Stepwise mutation of an antibody Fv against a Streptomyces GntR-family regulator

The target is a GntR-family regulatory protein from Streptomyces: MGEQTGLPEYQRVMNDLRRQIANDVLPLGESIPSTADLMEEYGVSVTVVRRAVAELKGEGLLRGQPGKAVYVLAKPSDSPSAHTPEYEAIMGEIRALRGEMQSLARRLGQLEDAVGPQ

The starting Fv, with heavy (H:) and light (L:) chains each numbered sequentially, is: VH: QVQLVQSGAEVKKPGSSVKVSCKASGYTFTDSSISWVRQAPGQGLEYLGYIGIVLGISNYNEKFKGRVTITADKSTSTAYMELSSLRSEDTAVYYCARVDYSSRYRGSLDVWGQGTMVTVSS VL: DVVMTQSPLSLPVTLGQPASISCRSSQSIERPNRGLLLNWFQQRPGQSPRRLIYKASNRSSGVPDRFSGSGSGTDFTLKISRVEAEDVGVYYCMQDYKYPYTFGQGTKLEIK

Backbone model:
């Protein structure tokens, strides 16, 4: 059993931002407040803000753009609220199959090179 | 320096559609969204909707949903508003206006276009 | 939708005198660290609107310091300390707290 330093805070921030997206306080396609502004608004560390934003990105509600802001991508009613264990397992298997196919393709290419042109 | 320049006045018949352009210059277009606001003669300001340029996502005031389409072309730094099934009540000056995301939040609609008069008459 | 109500709707003022325009929102438009999400616009006769004030009290660039904004909760005020001839026009408040953004009805300022 460990102390949950920052865990209730990042969930509180997540839930509040999700509510603001759902209620059109943070409307579709527009930016959310900066990391610094969110730290001040909620009275939390940068780590808490980054964790909350990362979770909302994982839910498909936010998207960051390098060198720019973080933007609202979808409302909670328009995206999965959470990925199911079955979804994660399937996507994991798809990634693994893609890797195996790439490995086999490389090995086939190496074999074809070793045989040489006839 | 920052400037929004709109297309010229239009006279339309009821039932037709109109497409107004809004060309941005003097800033990075993708650091913004473009809102559309209209004003009927002698009346106040009415918000139509916007497009967030980075993601290309549009959102509309429910009053106009189904009749208004807002788009943008990043390559020409131009936003467009199209209003269909025009009625005489749609006679108004249509404005585009910017929300700037390039820095800390400093309010909305800081730069406005010159306005485009759209007259709907039979 | 957040309803914005302005008063007065018509405001005749003597040159050089102060003017005060009120705007009330139907609900709080405050974010803890962003402040009060209220904008004021000026529309001179025949011109596009021009933003004067954002976040209830911050003057936009190029706006004379005779314009000031204040407010708390749901009540907001635009003040002009000494009205000049160029201040003739219609003044609008607008909330950008919650979509769709909404304007007050406008206050027409005229010189007596």
């Amino acid at each position: 059993m460990g102390e949950q330093t920052g865990l209730p805070e990042y969930q509180r921030v997540m839930n509040d931002l999700r509510r603001q997206i759902a209620n059109d306080v943070l409307p579709l396609g527009e930016s959310i407040p900066s990391t610094a502004d969110l730290m001040e608004e909620y009275g939390v560390s940068v780590t808490v803000v980054r964790r909350a934003v990362a979770e909302l990105k994982g839910e498909g509600l936010l998207r960051g753009q390098p060198g720019k802001a973080v933007y609202v991508l979808a409302k909670p009613s328009d995206s999965p609220s959470a990925h199911t264990p079955e979804y994660e397992a399937i996507m994991g298997e798809i990634r693994a199959l893609r890797g195996e196919m790439q490995s086999l393709a490389r090995r086939l290419g190496q074999l074809e090179d070793a045989v040489g042109p006839q | 320096q920052v400037q929004l320049v709109q297309s010229g006045a239009e006279v339309k018949k009821p039932g037709s559609s109109v497409k107004v352009s809004c060309k941005a210059s003097g800033y990075t277009f993708t650091d913004s969204s473009i809102s559309w606001v209209r004003q009927a003669p002698g009346q106040g300001l009415e918000y139509l909707g916007y497009i967030g340029i980075v993601l290309g996502i549009s959102n509309y005031n429910e009053k106009f949903k189904g009749r208004v389409t807002i788009t943008a072309d990043k390559s020409t730094s131009t936003a467009y508003m199209e209003l269909s099934s025009l009625r005489s009540e749609d006679t108004a000056v249509y404005y585009c206006a910017r929300v700037d995301y390039s820095s800390r939040y400093r309010g909305s609609l800081d730069v406005w276009g010159q306005g485009t008069m759209v007259t709907v008459s039979s | 939708d957040v309803v914005m109500t302005q008063s007065p709707l018509s405001l005749p003022v003597t040159l050089g005198q102060p003017a005060s325009i009120s705007c009330r929102s139907s609900q709080s438009i405050e974010r803890p660290n962003r402040g009060l999400l209220l904008n004021w616009f000026q529309q001179r006769p025949g011109q596009s609107p021009r933003r004067l004030i954002y976040k209830a009290s911050n003057r936009s660039s190029g706006v004379p310091d005779r314009f000031s904004g204040s407010g708390s909760g749901t009540d907001f005020t635009l003040k002009i300390s000494r009205v000049e001839a160029e201040d003739v026009g219609v003044y609008y408040c607008m909330q950008d707290y919650k979509y769709p953004y909404t304007f007050g009805q406008g206050t027409k300022l005229e010189i007596k």

All structures and binding outcomes below come from prediction, not from measurement.

Step 1 applies H:Y50K + H:V54I + L:N33H to the starting design, the initial reference. H:Tyr50 lies against target Pro27, Leu28 and Glu30, hydrogen-bonding to the Leu28 backbone (target residues carry no prefix). H:Val54 touches Gln65 and Tyr71, and L:Asn33 bonds to the Glu40 and Glu41 backbones. Carrying these mutations, the binder forms a far weaker predicted interaction than the reference. H:Ile54 keeps its partners, but H:Lys50 trades Leu28 for a Glu30 salt bridge, L:His33 loses the Glu40 bond, and L:Tyr101 releases Glu30. The new charge pair apparently cannot repay these losses.

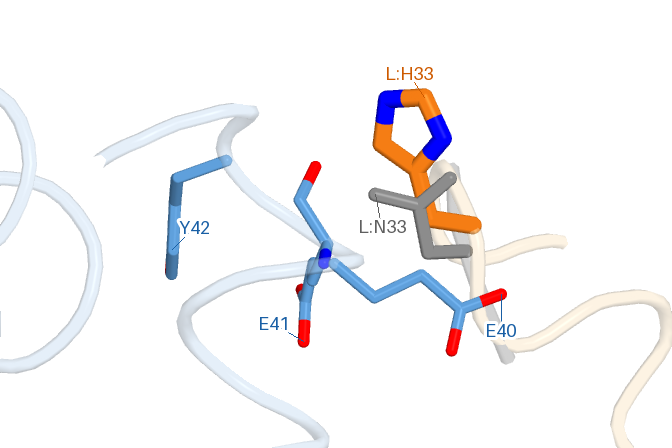
L:N33H beside target Glu40 and Glu41, with the old side chain gray, the new one orange and target residues blue. The close-ups each come from a single predicted structure, whose polar contacts are dashed; the discussion ignores those that don't recur across predictions.

Step 2 tests H:Y101R + L:R34Y + L:Y97R. H:Tyr101 hydrogen-bonds to Glu30 and contacts Ser31 and Tyr71, L:Arg34 grazes Pro33, and L:Tyr97 rests on Val25. Here the mutations keep predicted binding about steady, and the reference stays. H:Arg101 forms a salt bridge with Glu30 and L:Tyr34 meets Asp37, plausibly offsetting the lost aromatic packing.

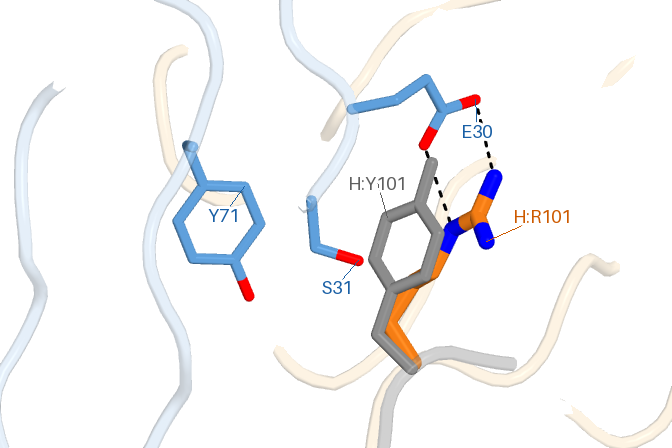
H:Y101R with target Glu30, Ser31 and Tyr71.

Step 3 tests L:P32R + L:Y99M. L:Pro32 touches Glu41, while L:Tyr99 contacts Asp24 and Pro27 and shares a backbone hydrogen bond with Asp24. Swapping in this pair is expected to leave a weaker binder. L:Met99 preserves those contacts and L:Arg32 adds salt bridges to Asp16 and Glu41, although L:Tyr101 releases Glu30. The contacts offer no clear explanation, but losing proline may loosen the loop.

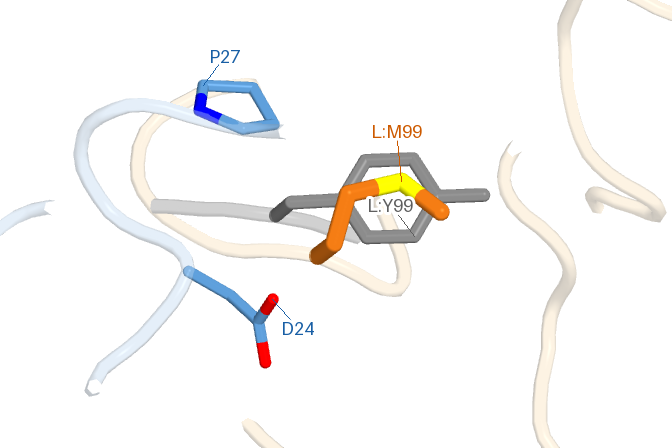
L:Y99M with target Asp24 and Pro27.

Step 4 tests H:L55Y + L:R31N + L:Y101A. H:Leu55 sits against Tyr71 and Leu73, L:Arg31 skims Gln20, Val25, Leu26 and Pro33, and L:Tyr101 hydrogen-bonds to Glu30. With these mutations, the modelled association seems to deteriorate. H:Tyr55 additionally reaches Arg63 and L:Asn31 only brushes Gln20, while L:Ala101 has no hydroxyl to offer Glu30, which may contribute to the decline.

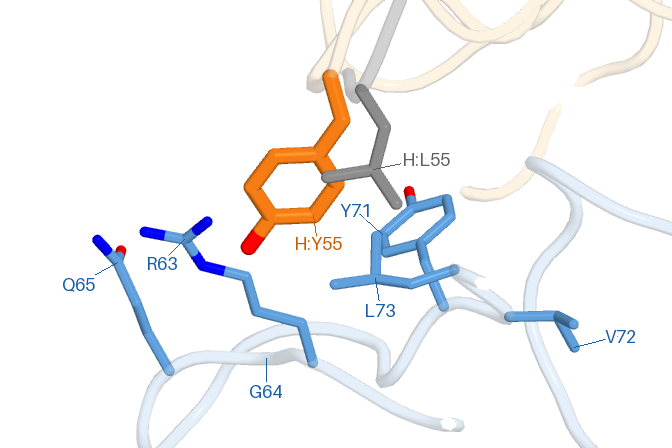
H:L55Y with target Arg63, Tyr71 and Leu73.

Step 5 tests H:S103P + L:N33V. H:Ser103 makes no lasting contact, while L:Asn33 both touches and hydrogen-bonds to Glu40 and Glu41. With this pair, the predicted complex seems more tightly bound, and the variant becomes the reference. L:Val33 stays against both glutamates without hydrogen bonds, and H:Pro103 remains off the target. A compact nonpolar group may suit this helix surface, or proline may stiffen CDR-H3.

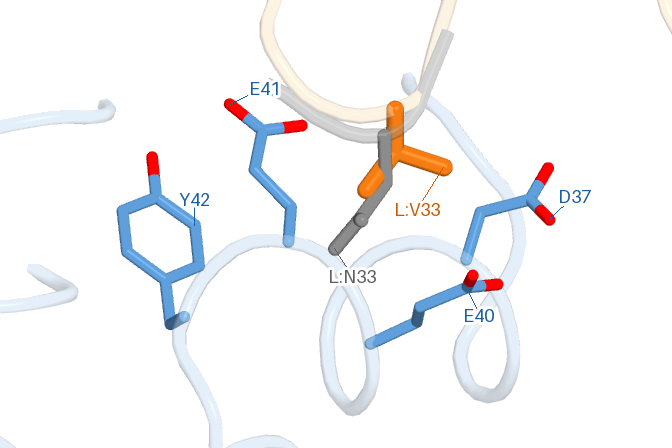
L:N33V with target Asp37, Glu40 and Glu41.

Step 6 tests H:Y50L + H:I57N + L:R34I. H:Tyr50 bonds to the Leu28 backbone and touches Glu30, H:Ile57 covers Leu28, Gly29 and Leu73, and L:Arg34 meets Pro33. Carrying these mutations, the binder forms a far weaker computed interaction than the reference. The Fv cannot be placed reliably, so its new contacts are unknown. Removing the tyrosine hydroxyl and putting an amide beside two target leucines are both plausible causes.

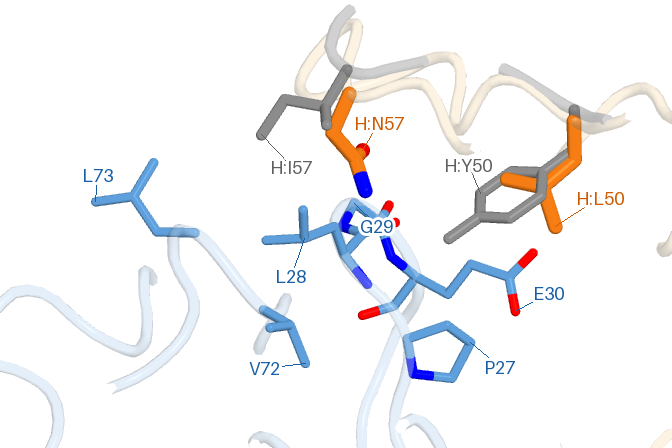
H:I57N and H:Y50L overlaid on the earlier pose, near target Leu28, Gly29 and Leu73.

Step 7 tests H:G52N + H:Y105F + L:R31Y. H:Gly52 hardly reaches Gly29, H:Tyr105 has no stable contact, and L:Arg31 pairs with Glu41 but lies near the like-charged Arg19. Here the mutations raise predicted binding and are carried forward. H:Asn52 hydrogen-bonds to the Gly29 backbone, while L:Tyr31 bonds to Gln20 and lies across Val25 and Pro33. H:Phe105 stays clear. Filling the space left by glycine and replacing a repelled charge with a ring may both help.

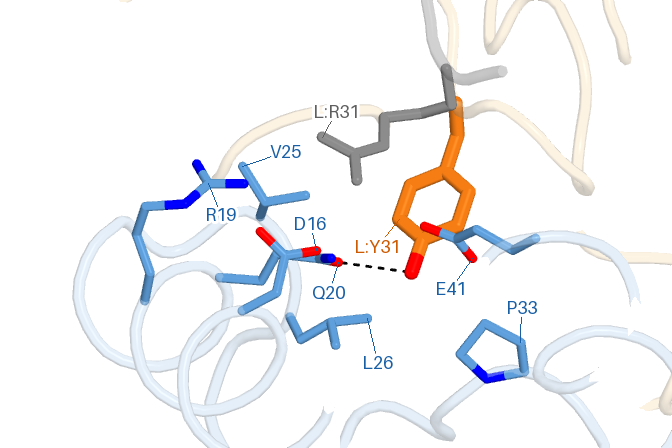
L:R31Y with target Arg19, Gln20, Val25, Pro33 and Glu41.

Step 8 tests H:F105Y + L:Y31R + L:V33N, all returns to starting residues. H:Phe105 is off the interface, L:Tyr31 engages Gln20, Val25 and Pro33, and L:Val33 touches Pro33, Asp37 and Glu41. Swapping these in is predicted to leave a much weaker binder. L:Arg31 bonds to Gln20 and Glu41 but gives up Val25 and Pro33, and L:Asn33 bonds to the Asp37 backbone. Nonpolar packing by CDR-L1 appears to be worth more than these polar links.

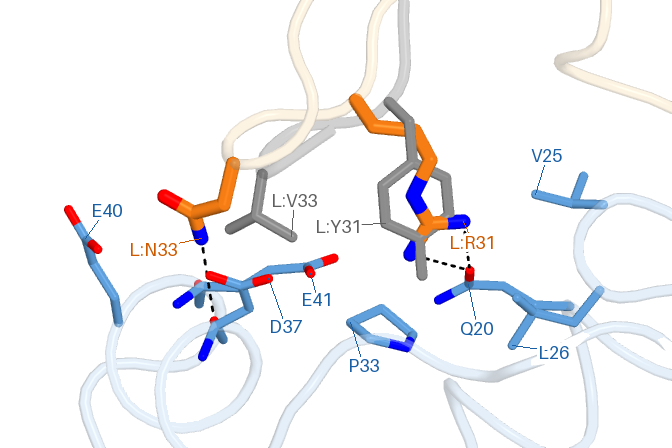
L:Y31R and L:V33N with target Gln20, Val25, Pro33, Asp37 and Glu41.

Step 9 tests H:L55Y + L:V33Q + L:Y97E. H:Leu55 now contacts Arg63 and Tyr71, L:Val33 meets Pro33, Asp37 and Glu41, and L:Tyr97 covers Val25. With these mutations, the computed association seems to worsen. H:Tyr55 keeps the same partners, but L:Gln33 engages only Glu41, L:Glu97 scarcely reaches Val25, and L:Tyr31 loses Pro33 and its Gln20 bond. Thinner light-chain packing and an acid near Asp24 are likely costs.

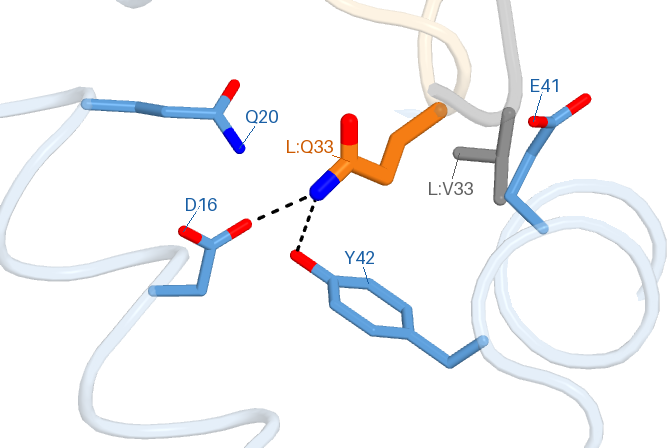
L:V33Q with target Gln20, Glu41 and Tyr42.

Step 10 tests H:D31W + H:L55W + H:Y101M. H:Asp31 forms a salt bridge with Lys68, and H:Leu55 touches Arg63 and Tyr71. H:Tyr101 bonds to the Gly29 backbone and contacts Glu30, Ser31 and Tyr71. With this set, the modelled complex seems more loosely bound. H:Trp31 merely leans on Lys68, H:Trp55 adds Gln65, and H:Met101 retains Glu30 and Tyr71. Added bulk apparently fails to replace the lost polar bonds.

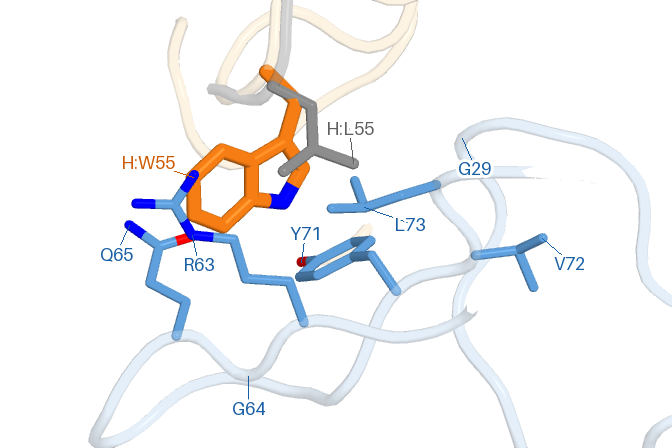
H:L55W with target Arg63, Gln65 and Tyr71.

Step 11 tests H:N59Y + H:Y101I. H:Asn59 rests against Leu28, and H:Tyr101 spans Gly29, Glu30, Ser31 and Tyr71. Carrying this pair, the binder forms a far weaker predicted interaction than the reference. No dependable binding geometry emerges, so contacts cannot explain the result. The new ring might crowd Leu28, or the branched isoleucine might distort CDR-H3.

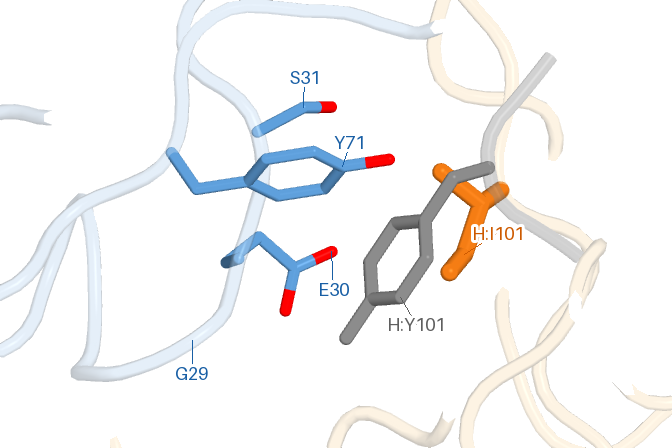
H:Y101I with target Gly29, Glu30, Ser31 and Tyr71.

Step 12 tests H:R106K + L:V33W + L:Y97F. H:Arg106 has no persistent contact, L:Val33 touches Pro33, Asp37 and Glu41, and L:Tyr97 lies on Val25. Here the mutations lower predicted binding. L:Phe97 keeps Val25 and L:Trp33 meets Glu40 and Glu41, but L:Tyr31 loses Pro33 and L:Pro32 loses Glu41. The large indole may push its loop neighbours away from the target.

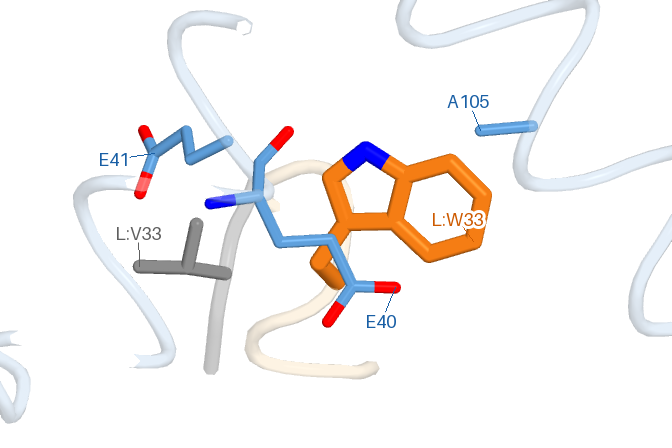
L:V33W with target Glu40 and Glu41.

Step 13 tests H:Y101N + L:E30Y + L:R34L. H:Tyr101 contacts Gly29, Glu30, Ser31 and Tyr71, and L:Glu30 is off the interface. L:Arg34 hydrogen-bonds to Ser31 and Ile32 and touches Pro33. Swapping in this set is expected to give a stronger binder, which becomes the reference. None of the new side chains holds a lasting contact, though H:Arg106 now bonds to the Val25 backbone and H:Leu55 shifts from Arg63 to Gln65. The contacts explain the gain poorly, but the loops may settle more comfortably.

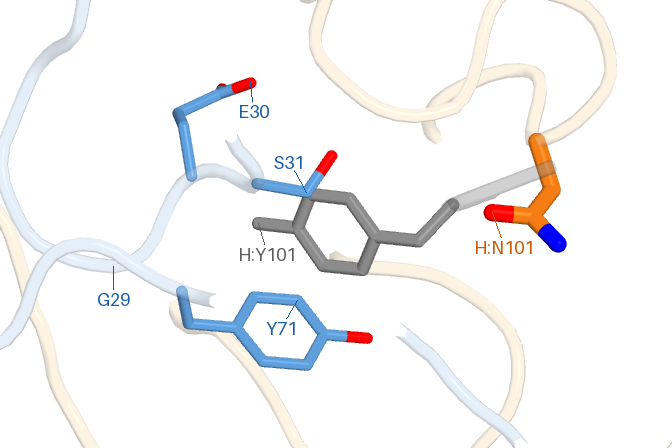
H:Y101N with target Gly29, Glu30, Ser31 and Tyr71.

Step 14 tests H:R104S + L:P32G + L:Y99F. H:Arg104 has no stable partner, L:Pro32 touches Glu41, and L:Tyr99 engages Asp24 and Pro27. With these mutations, the predicted association seems to hold, and the reference is unchanged. H:Ser104 hydrogen-bonds to Asp37, perhaps compensating for the faint contact of L:Gly32 with Glu41. L:Phe99 keeps both the packing and the backbone bond.

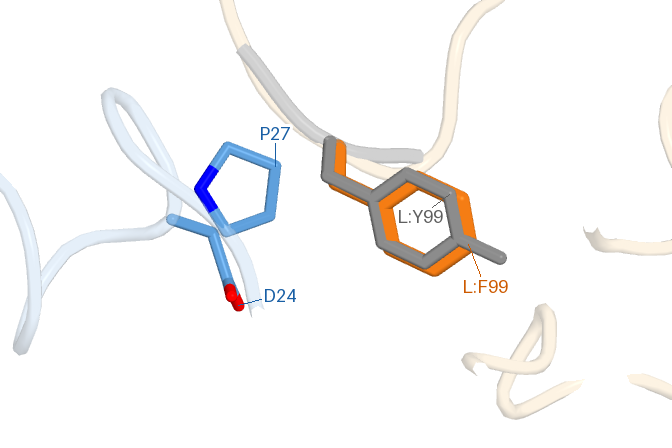
L:Y99F with target Asp24 and Pro27.

Step 15 tests L:L36S + L:S60A + L:Y99F. Of the old residues, only L:Tyr99 consistently touches the target, at Asp24 and Pro27. With this set, the modelled complex seems about as tightly bound, and the reference stays. L:Ser36 and L:Ala60 remain clear, and L:Phe99 again reproduces the tyrosine's contacts, suggesting that the hydroxyl is dispensable.

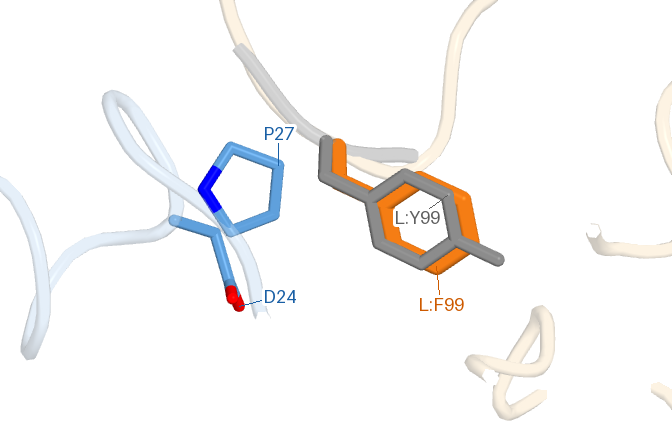
L:Y99F beside target Asp24 and Pro27, with the old binder overlaid on the new pose.

The best design comes from step 13 and is predicted to bind far better than the start. It carries H:G52N + H:Y101N + H:S103P + H:Y105F + L:E30Y + L:R31Y + L:N33V + L:R34L: VH: QVQLVQSGAEVKKPGSSVKVSCKASGYTFTDSSISWVRQAPGQGLEYLGYINIVLGISNYNEKFKGRVTITADKSTSTAYMELSSLRSEDTAVYYCARVDNSPRFRGSLDVWGQGTMVTVSS VL: DVVMTQSPLSLPVTLGQPASISCRSSQSIYYPVLGLLLNWFQQRPGQSPRRLIYKASNRSSGVPDRFSGSGSGTDFTLKISRVEAEDVGVYYCMQDYKYPYTFGQGTKLEIK

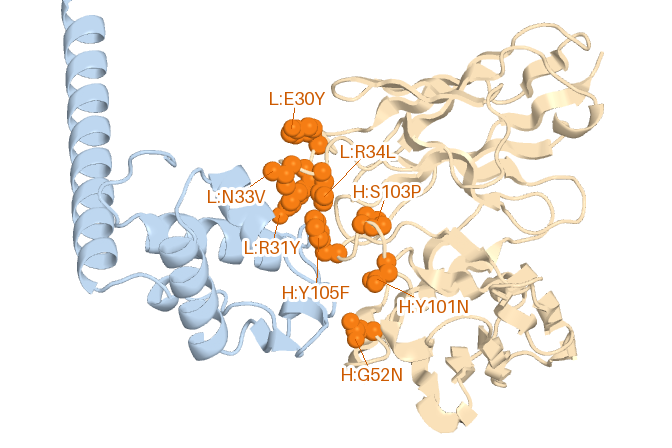
The whole final complex, with the target pale blue, the binder pale orange and side chains that differ from the start as orange spheres.

Because mutations come in groups, preferences at single positions are inferences. The predictions favor a binder that grips the target loop from Asp24 to Glu30, largely through its backbone. H:Tyr50, H:Asn52 and H:Arg106 supply hydrogen bonds to Leu28, Gly29 and Val25, and L:Tyr101 bonds to Glu30. L:Tyr99 pairs with Asp24 through its own backbone, and phenylalanine appears to serve equally well there.

Around these bonds, the predictions favor nonpolar packing of suitable size: rings at L:31 and L:97 over Val25, a compact valine at L:33 against the helix bearing Glu41, and aliphatic residues at H:55 and H:57 against Tyr71, Leu28 and Leu73. An acid at H:31 complements Lys68, whereas H:101 needs no direct contact. The predictions disfavor designs that replace H:Tyr50, make H:57 polar, enlarge H:55 or H:59 to aromatics, or put polar or bulky groups at L:33. Although the site is rich in acids, variants that add salt bridges to them bring no predicted gain.